Computed edits to an 80-residue minibinder against a YCII-related domain-containing protein from Hyphomicrobiales

The target is the YCII-related domain-containing protein from Hyphomicrobiales, and its sequence may be one domain of the full protein.

Target sequence: MPFFAAIFEDDLAAAERVRAVAEDAHVAWLEKHRDRVLVAGALRAADGGPATGGLWLIEAESADEARRICTEDPFFTHGLRTSFRLESWSKGFPKGPVTL

Starting binder sequence: GLEELKKFAKEVTKAAGEESPADKAEKLIEKAEAGEGEEKKYEVGALAAYAKNLIKSMPFSEEQRETLKNKYEKVKKALQ

Modelled complex:
């Protein structure tokens, strides 16, 4: 099954309010979709600061399915995610499993 | 107003293709219609952001994206 990388950009002005309303729903949604969203992490400026977006690794049958998964995120439906970019992805190294 | 935003959100989700997130749009519309005061402002904002953010994220052609962006700007003015 194909893999995809999704990079989200967030609306920093909306972040406090959307997280207060929707963070529990976001986490619950991720737990329910662990078979598709294999890794979900927050992005920040390299020197620190608030979260500015997210990086997901997704396993899906198609790019269209991966896009649907991204748009179903409560952070997306509540307006935190201003956009995402989706790329096809494959692990080139190492051959064996990786733990983060 | 809200009626223009509702029509636009449906247009954007339909234009996104056969895998449209139309169910999400309908739920956001219900929330925006049912709310009052600050809760309504939040839900209307979420619906507007959802439609706008789909334009940027989904694989529209550049022509489609420009058309939808222009329509969004008109809808945004109607919400003021």
């Amino acid at each position: 099954m194909p893999f995809f990388a999704a990079i989200f950009e967030d609306d920093l002005a909306a972040a406090e309010r959307v997280r207060a309303v929707a963070e529990d729903a976001h986490v619950a949604w991720l737990e329910k979709h662990r078979d598709r969203v294999l890794v979900a992490g927050a992005l920040r400026a390299a020197d620190g600061g608030p979260a500015t977006g997210g990086l997901w690794l997704i396993e899906a049958e198609s790019a269209d399915e991966a896009r649907r998964i991204c748009t179903e995120d409560p952070f997306f439906t509540h307006g935190l995610r201003t956009s995402f970019r989706l790329e096809s992805w494959s692990k080139g190294f190492p051959k064996g499993p990786v733990t983060l | 107003g809200l009626e223009e935003l509702k029509k636009f959100a449906k247009e954007v989700t339909k234009a996104a293709g056969e895998e449209s997130p139309a169910d999400k749009a309908e739920k956001l519309i219900e929330k925006a219609e049912a709310g009052e005061g600050e809760e309504k402002k939040y839900e209307v904002g979420a619906l507007a952001a959802y439609a706008k953010n789909l334009i940027k994220s989904m694989p529209f052609s550049e022509e489609q994206r420009e058309t939808l962006k222009n329509k969004y700007e008109k809808v945004k003015k109607a919400l003021q």

Every structure and outcome below was computed by a model's scoring of the interface, and nothing was measured in the laboratory.

The first round combined Glu19Asp and Lys56Asn. In the starting binder, loop residue Glu19 lay at the edge of contact with the target's Asp64 and Arg68, while Lys56, on the third helix, packed against the target's Ser83. With Glu19Asp and Lys56Asn introduced, the predicted affinity of the binder for the target fell. The model gave no dependable placement for either new side chain. Both are shorter than the originals, which may have cost reach, but the two effects cannot be separated. The starting design remained the current lead.

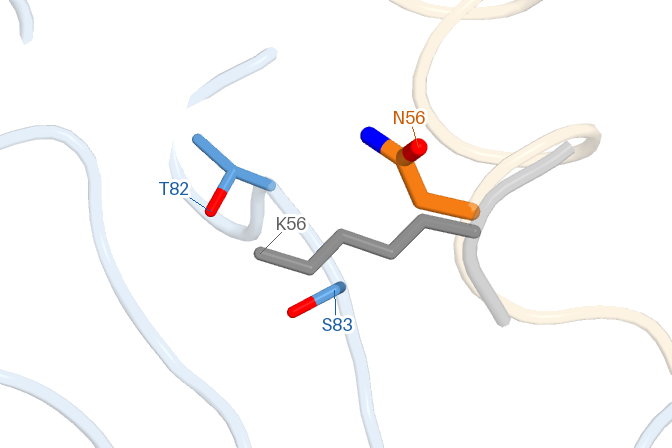
Close-up of Lys56Asn with the target's Thr82 and Ser83; the old side chain is gray, the new one orange and the target's residues blue. The close-ups each come from a single predicted structure, whose polar contacts are dashed; only those that persist from model to model count as bonds in the text.

The next round paired Ala46Arg with Leu54Pro, both on the third helix. Ala46 packed against the target's His78, and Leu54 against Thr71 and Phe76. The Ala46Arg and Leu54Pro variant was a drop, predicted to bind the target much worse. No reliable new contacts could be read. Proline tends to disrupt helices, so Leu54Pro may have disturbed the binder's own fold, although the bulky, charged arginine could also have contributed. Neither edit was carried forward.

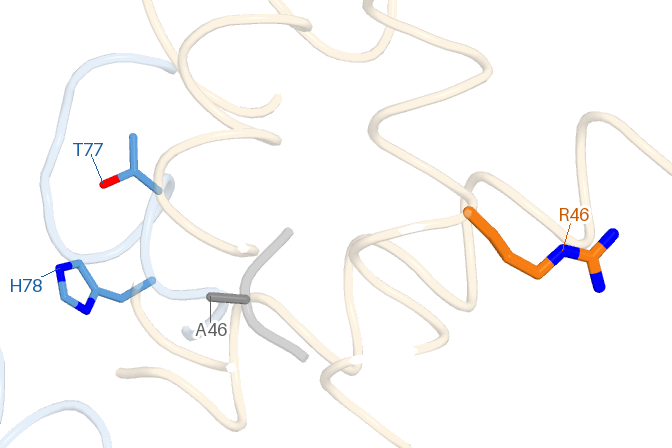
Close-up of Ala46Arg, laid onto the earlier design's pose, with the target's Thr77 and His78.

Three edits followed together: Leu28Thr, Asn53Thr and Ser57Lys. Leu28, on the second helix, grazed the target's Thr77. Asn53 packed on Phe76 and Thr82, and its side chain hydrogen-bonded to the backbone of Arg81. Ser57 packed on Phe84 and hydrogen-bonded to that residue's backbone. Note on Leu28Thr, Asn53Thr and Ser57Lys: predicted binding went down sharply. The new positions were too uncertain to interpret. A plausible reason is the loss of well-matched polar contacts at 53 and 57, but the round does not show which edit did the damage. The lead stood.

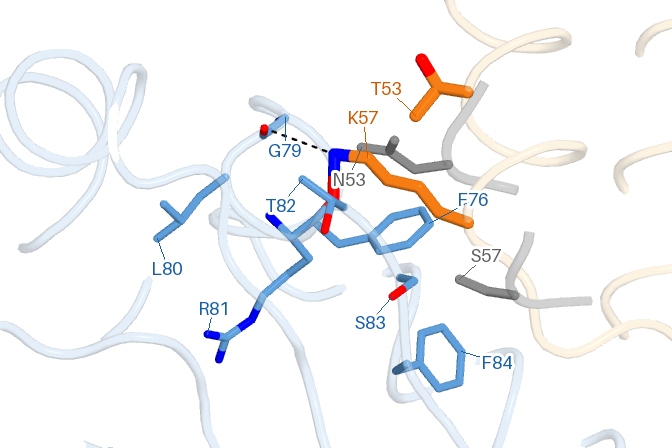
Close-up of Ser57Lys and Asn53Thr with the target's Phe76, Gly79, Leu80, Arg81, Thr82, Ser83 and Phe84.

Pro21Leu and Ser57Asn came next. Pro21, in the loop before the second helix, made slight contact with the target's Thr71; Ser57 held its place on Phe84 as before. Here is the call for Pro21Leu and Ser57Asn: predicted binding was down, and by a large margin. Neither replacement had a trustworthy pose. Asparagine is polar like serine but larger, so crowding beside Phe84 is one possibility. Both edits were set aside.

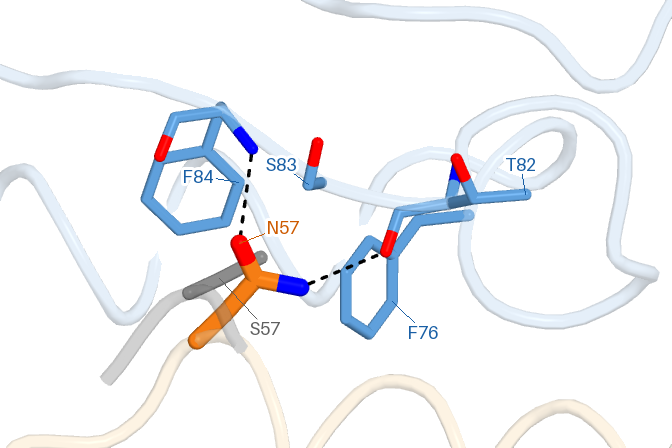
Close-up of Ser57Asn with the target's Phe76, Thr82, Ser83 and Phe84.

Pro21 was then changed again, in the pair Pro21Tyr and Ala46Phe. The old residues touched Thr71 weakly and His78 more firmly. Pro21Tyr and Ala46Phe in the binder, when compared with the current lead, produced roughly equivalent predicted binding. Tyr21 packed on the target's Arg68 and Thr71, Phe46 kept the contact with His78, and the binder's Met58 gained one with Phe84. Against that, Lys24 lost Glu72, and Tyr42 lost Arg17 and Val21. The gains and losses may have cancelled out. With no clear advantage, the lead was left as it was.

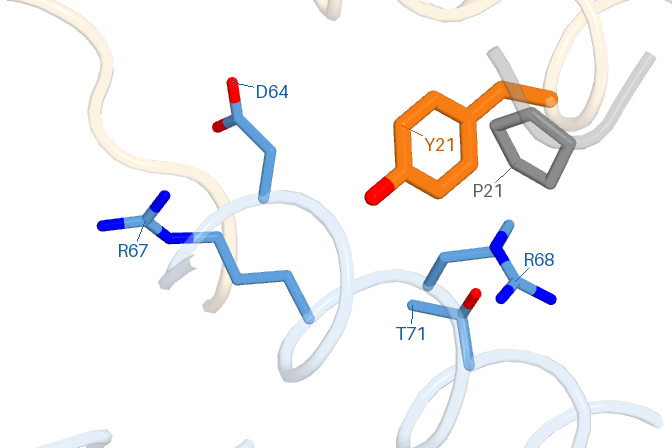
Close-up of Pro21Tyr with the target's Asp64, Arg67, Arg68 and Thr71.

Another round carried Glu19Tyr, Tyr50Trp and Leu54Gln. Glu19 sat near Asp64 and Arg68, Tyr50 packed on the target's Phe76 and Thr77, and Leu54 on Thr71 and Phe76. With these three edits introduced, the predicted affinity of the binder for the target fell steeply. The altered residues could not be placed with confidence. Leu54Gln puts a polar group where a greasy one met Phe76, a likely but unproven part of the loss. The lead did not change.

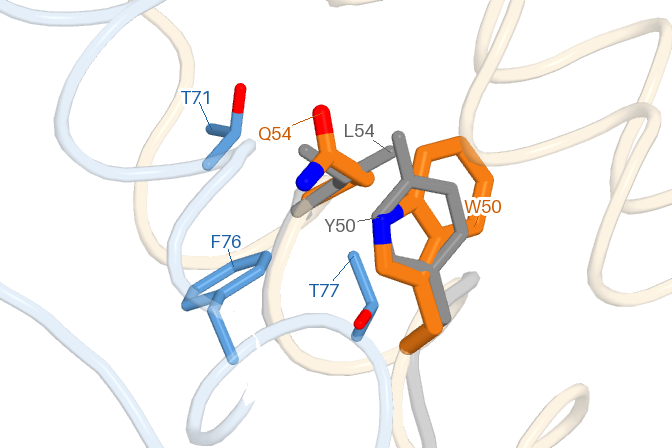
Close-up of Tyr50Trp and Leu54Gln, laid onto the earlier design's pose, with the target's Thr71, Phe76 and Thr77.

Glu19Gln was tested alone. It replaces the loop glutamate near the target's Asp64 and Arg68 with a neutral side chain of similar size. The Glu19Gln variant was a drop, predicted to bind the target worse. The model offered no firm position for Gln19. Because the size barely changes, the lost negative charge near Arg68 is the likeliest reason. Glu19 was retained.

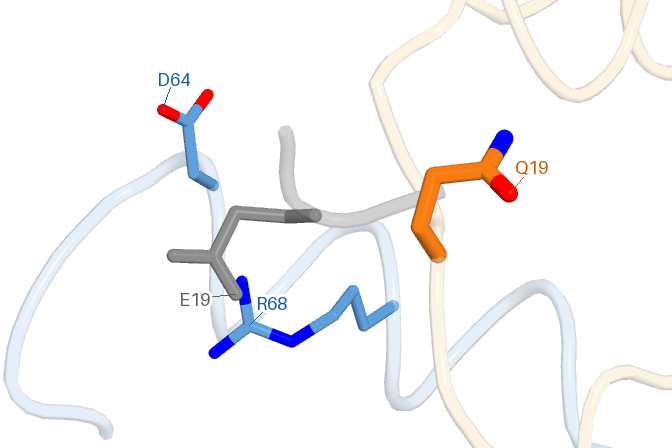
Close-up of Glu19Gln, laid onto the earlier design's pose, with the target's Asp64 and Arg68.

Tyr50Asn and Asn53Leu were then made together. Tyr50 contributed its ring to Phe76 and Thr77; Asn53 touched Phe76 and Thr82 and hydrogen-bonded to the backbone of Arg81. Note on Tyr50Asn and Asn53Leu: predicted binding went far down. No new contacts could be assigned. The pair removes an aromatic ring from one position and a hydrogen-bonding side chain from the other, and either loss could matter. The lead was kept.

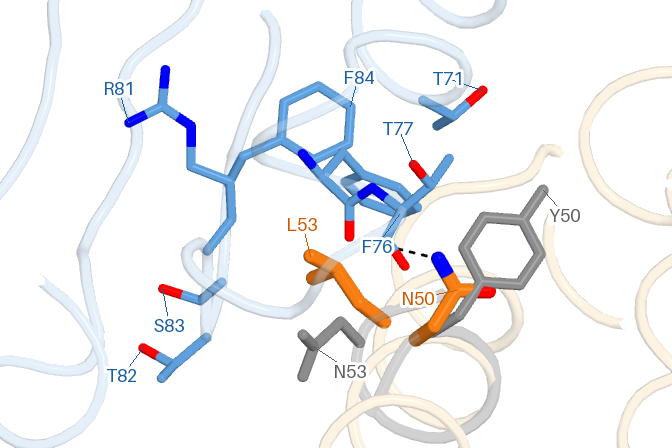
Close-up of Asn53Leu and Tyr50Asn with the target's Thr71, Phe76, Thr77, Arg81, Thr82, Ser83 and Phe84.

The following round joined Glu19Tyr, Tyr42Asp and Met58Leu. Besides Glu19's marginal contacts, Tyr42 packed on the target's Arg17 and Val21 and hydrogen-bonded to His78, while Met58 packed on Arg67. Here is the call for Glu19Tyr, Tyr42Asp and Met58Leu: predicted binding was down. The replacements had no settled poses. Aspartate is much smaller than tyrosine and has no ring, so lost packing at 42 is a reasonable suspect among the three. All were discarded.

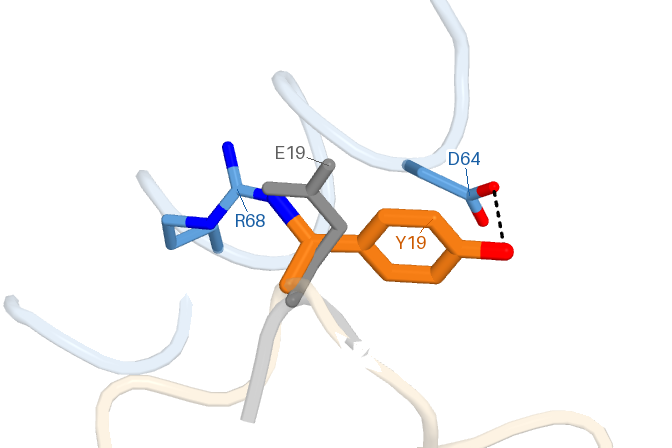
Close-up of Glu19Tyr with the target's Asp64 and Arg68.

Pro21Phe, Ala46Val and Pro59Lys made up the next set. Pro21 brushed Thr71, Ala46 packed on His78, and Pro59 packed on the target's Arg67. Pro21Phe, Ala46Val and Pro59Lys in the binder, when compared with the current lead, produced much looser predicted binding. Their contacts were left unresolved. Pro59Lys brings a positive charge towards Arg67, so repulsion may have played a part. The lead carried on unaltered.

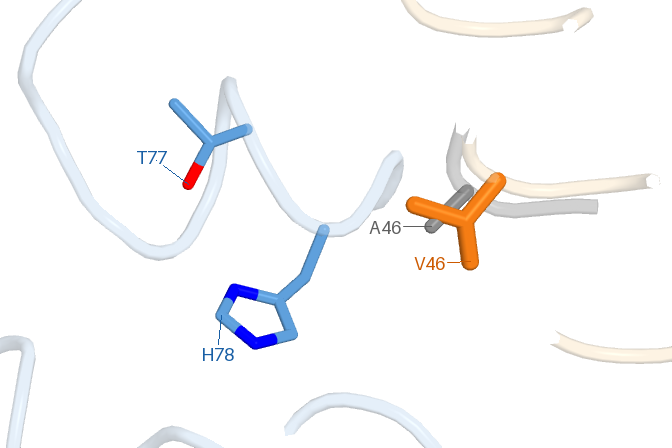
Close-up of Ala46Val with the target's Thr77 and His78.

Leu28Ala and Tyr50Leu were paired next. Leu28 lay at the margin of Thr77, and Tyr50 packed on Phe76 and Thr77. With Leu28Ala and Tyr50Leu introduced, the predicted affinity of the binder for the target fell. Neither new side chain was located securely. Both edits reduce side-chain size, and Tyr50Leu also removes an aromatic ring beside Phe76, so weaker packing is a fair inference. Neither was adopted.

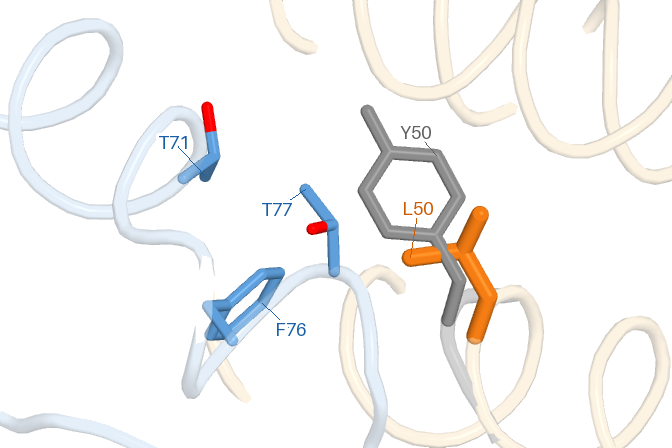
Close-up of Tyr50Leu with the target's Thr71, Phe76 and Thr77.

Met58Asp was a single edit, in the loop after the third helix, where Met58 packed on the target's Arg67. The Met58Asp variant was a drop, predicted to bind the target far worse. Its new pose was unclear. An acid near an arginine might have been expected to help, so the loss suggests that methionine's long, greasy side chain matters more here than opposite charge. Met58 stayed.

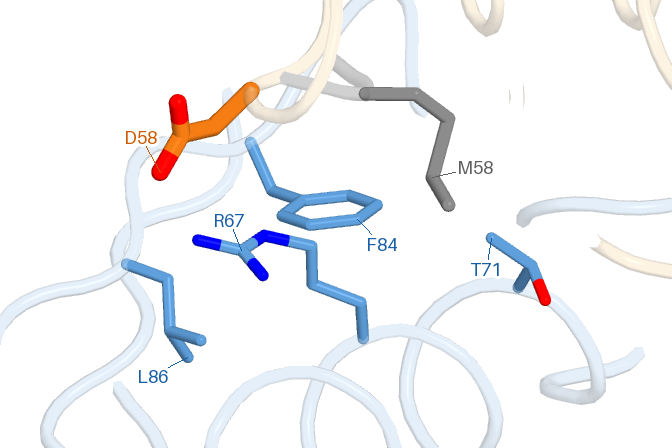
Close-up of Met58Asp, laid onto the earlier design's pose, with the target's Arg67, Thr71, Phe84 and Leu86.

Glu18Leu was also made alone. Glu18, in the loop before the second helix, had no steady contact with the target. Note on Glu18Leu: predicted binding went up. Leu18 packed on the target's Arg68 and Thr71, probably because its nonpolar side chain could settle against them where glutamate had not. The edit was kept, and its design became the current lead.

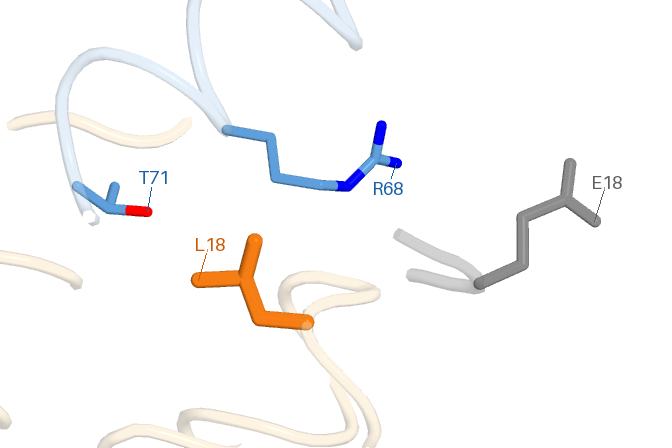
Close-up of Glu18Leu, with the old binder laid onto the new pose, and the target's Arg68 and Thr71.

Onto that lead went Pro21Asn and Lys24Asn. Pro21 now had no steady target contact, while Lys24, on the second helix, packed on Glu72 and Thr77. Here is the call for Pro21Asn and Lys24Asn: predicted binding was up, by a large margin. Asn21 hydrogen-bonded to the target's Thr71, Asn24 kept Thr77 but gave up Glu72, and the binder's Leu28 gained packing on Thr77. The new polar contact at 21 may have helped, though the pair's effects were not separated. Both edits joined the lead.

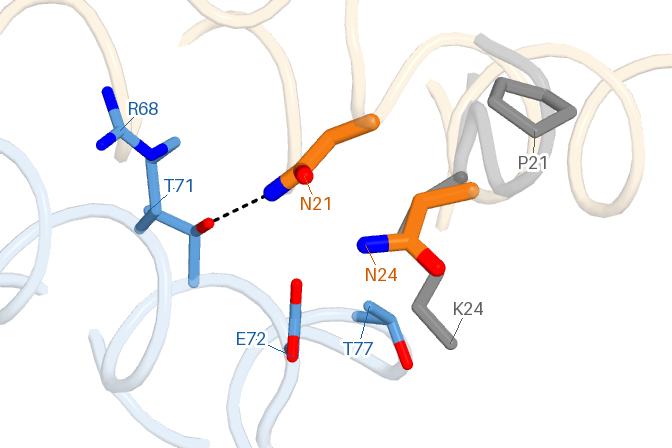
Close-up of Lys24Asn and Pro21Asn with the target's Arg68, Thr71, Glu72 and Thr77.

The next round introduced Asn21Ala, Tyr50Phe and Pro59Thr. Asn21 had its hydrogen bond to Thr71, Tyr50 packed on Phe76 and Thr77, and Pro59 on Arg67. Asn21Ala, Tyr50Phe and Pro59Thr in the binder, when compared with the current lead, produced far looser predicted binding. The new side chains were not dependably placed. Alanine cannot replace the side-chain hydrogen bonding of asparagine, which may account for some of the loss. Asn21, Tyr50 and Pro59 remained.

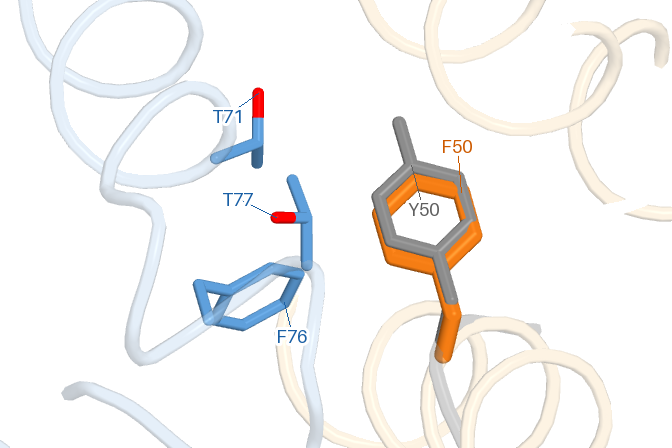
Close-up of Tyr50Phe with the target's Thr71, Phe76 and Thr77.

Leu18Glu, Asn24Ala and Ser57Asn followed. Leu18 packed on Arg68 and Thr71, Asn24 on Thr77, and Ser57 on Phe84 with a hydrogen bond to its backbone. With these three edits introduced, the predicted affinity of the binder for the target fell heavily. Glu18 formed a salt bridge with Arg68 but lost Thr71; Ala24 only skimmed Thr77, and Leu28 lost it. Asn57 actually gained contacts, reaching Phe76 and Ser83 and the backbone of Thr82. Weaker packing around positions 18 and 24 may outweigh those gains. The lead was unchanged.

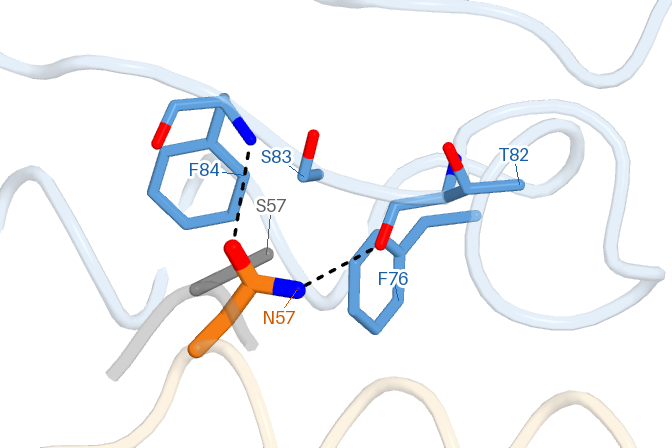
Close-up of Ser57Asn with the target's Phe76, Thr82, Ser83 and Phe84.

Gly1Ser, Glu43Leu and Lys56Asn were then combined. Gly1 and Glu43 had no steady contact with the target, and Lys56 packed on Ser83. The Gly1Ser, Glu43Leu and Lys56Asn variant was a keeper, predicted to bind the target better. Ser1 and Leu43 still made no steady contact, and Asn56 only skirted Thr82 and Ser83. Elsewhere, Asn24 gained a hydrogen bond to the backbone of Glu72, Asn53 one to the backbone of Gly79, and Tyr42 packing on His78, while Leu28 lost Thr77. The edited residues' own contacts do not explain the gain. All three edits were carried forward.

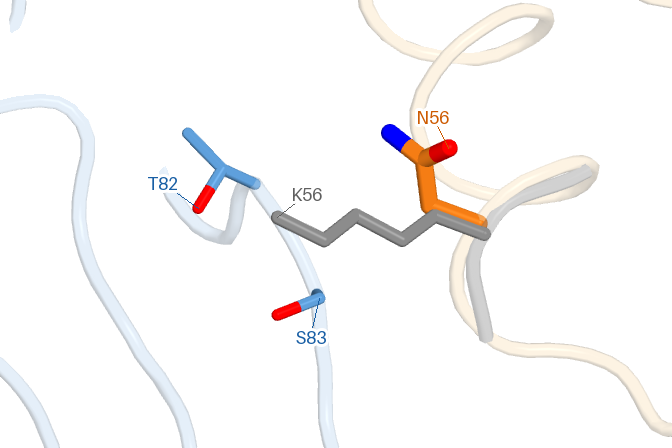
Close-up of Lys56Asn with the target's Thr82 and Ser83.

That design ended as the overall best, predicted to bind far better than the starting one. It carries Gly1Ser, Glu18Leu, Pro21Asn, Lys24Asn, Glu43Leu and Lys56Asn.

Best binder sequence: SLEELKKFAKEVTKAAGLESNADNAEKLIEKAEAGEGEEKKYLVGALAAYAKNLINSMPFSEEQRETLKNKYEKVKKALQ

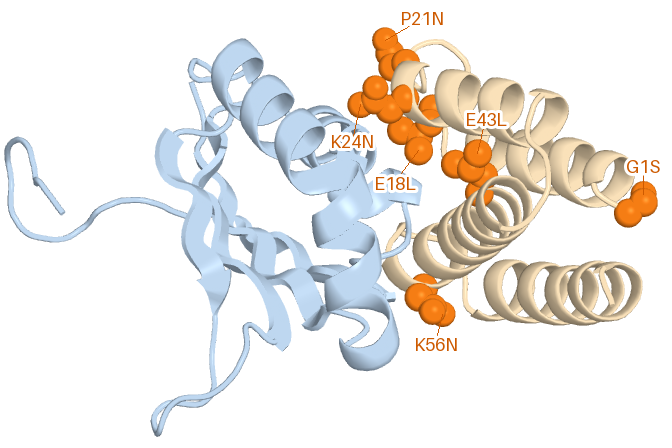
The whole final complex, with the target pale blue, the binder pale orange and the side chains that differ from the start shown as orange spheres.

The predictions favor a binder whose third helix covers the target's Phe76, Thr77 and His78 and reaches the backbone around Gly79 to Phe84. Tyr50 and Leu54 supply aromatic and greasy packing there; every replacement tried at either position sat in a losing combination. Tyr42 adds a ring near Arg17, Val21 and His78. Asn53 and Ser57 suit the exposed backbone, and their replacements also lost, always in company. Position 46 seems to accept alanine or phenylalanine, but arginine and valine appeared only in losing sets.

Around Arg68 and Thr71, the clearest lesson is a nonpolar leucine at 18, which helped on its own. Glutamate at 19 is worth keeping, since neutral glutamine alone did worse. Asparagines at 21 and 24 are favored as a pair. Near Arg67, Met58 should stay: aspartate alone was strongly unfavorable. Pro59 is best left in place too, though its replacements were never tested separately. Lys56Asn depends on context or on its partners, having appeared in both a losing and a winning set. Above all, a new contact, even a salt bridge, should not be taken as proof of better binding.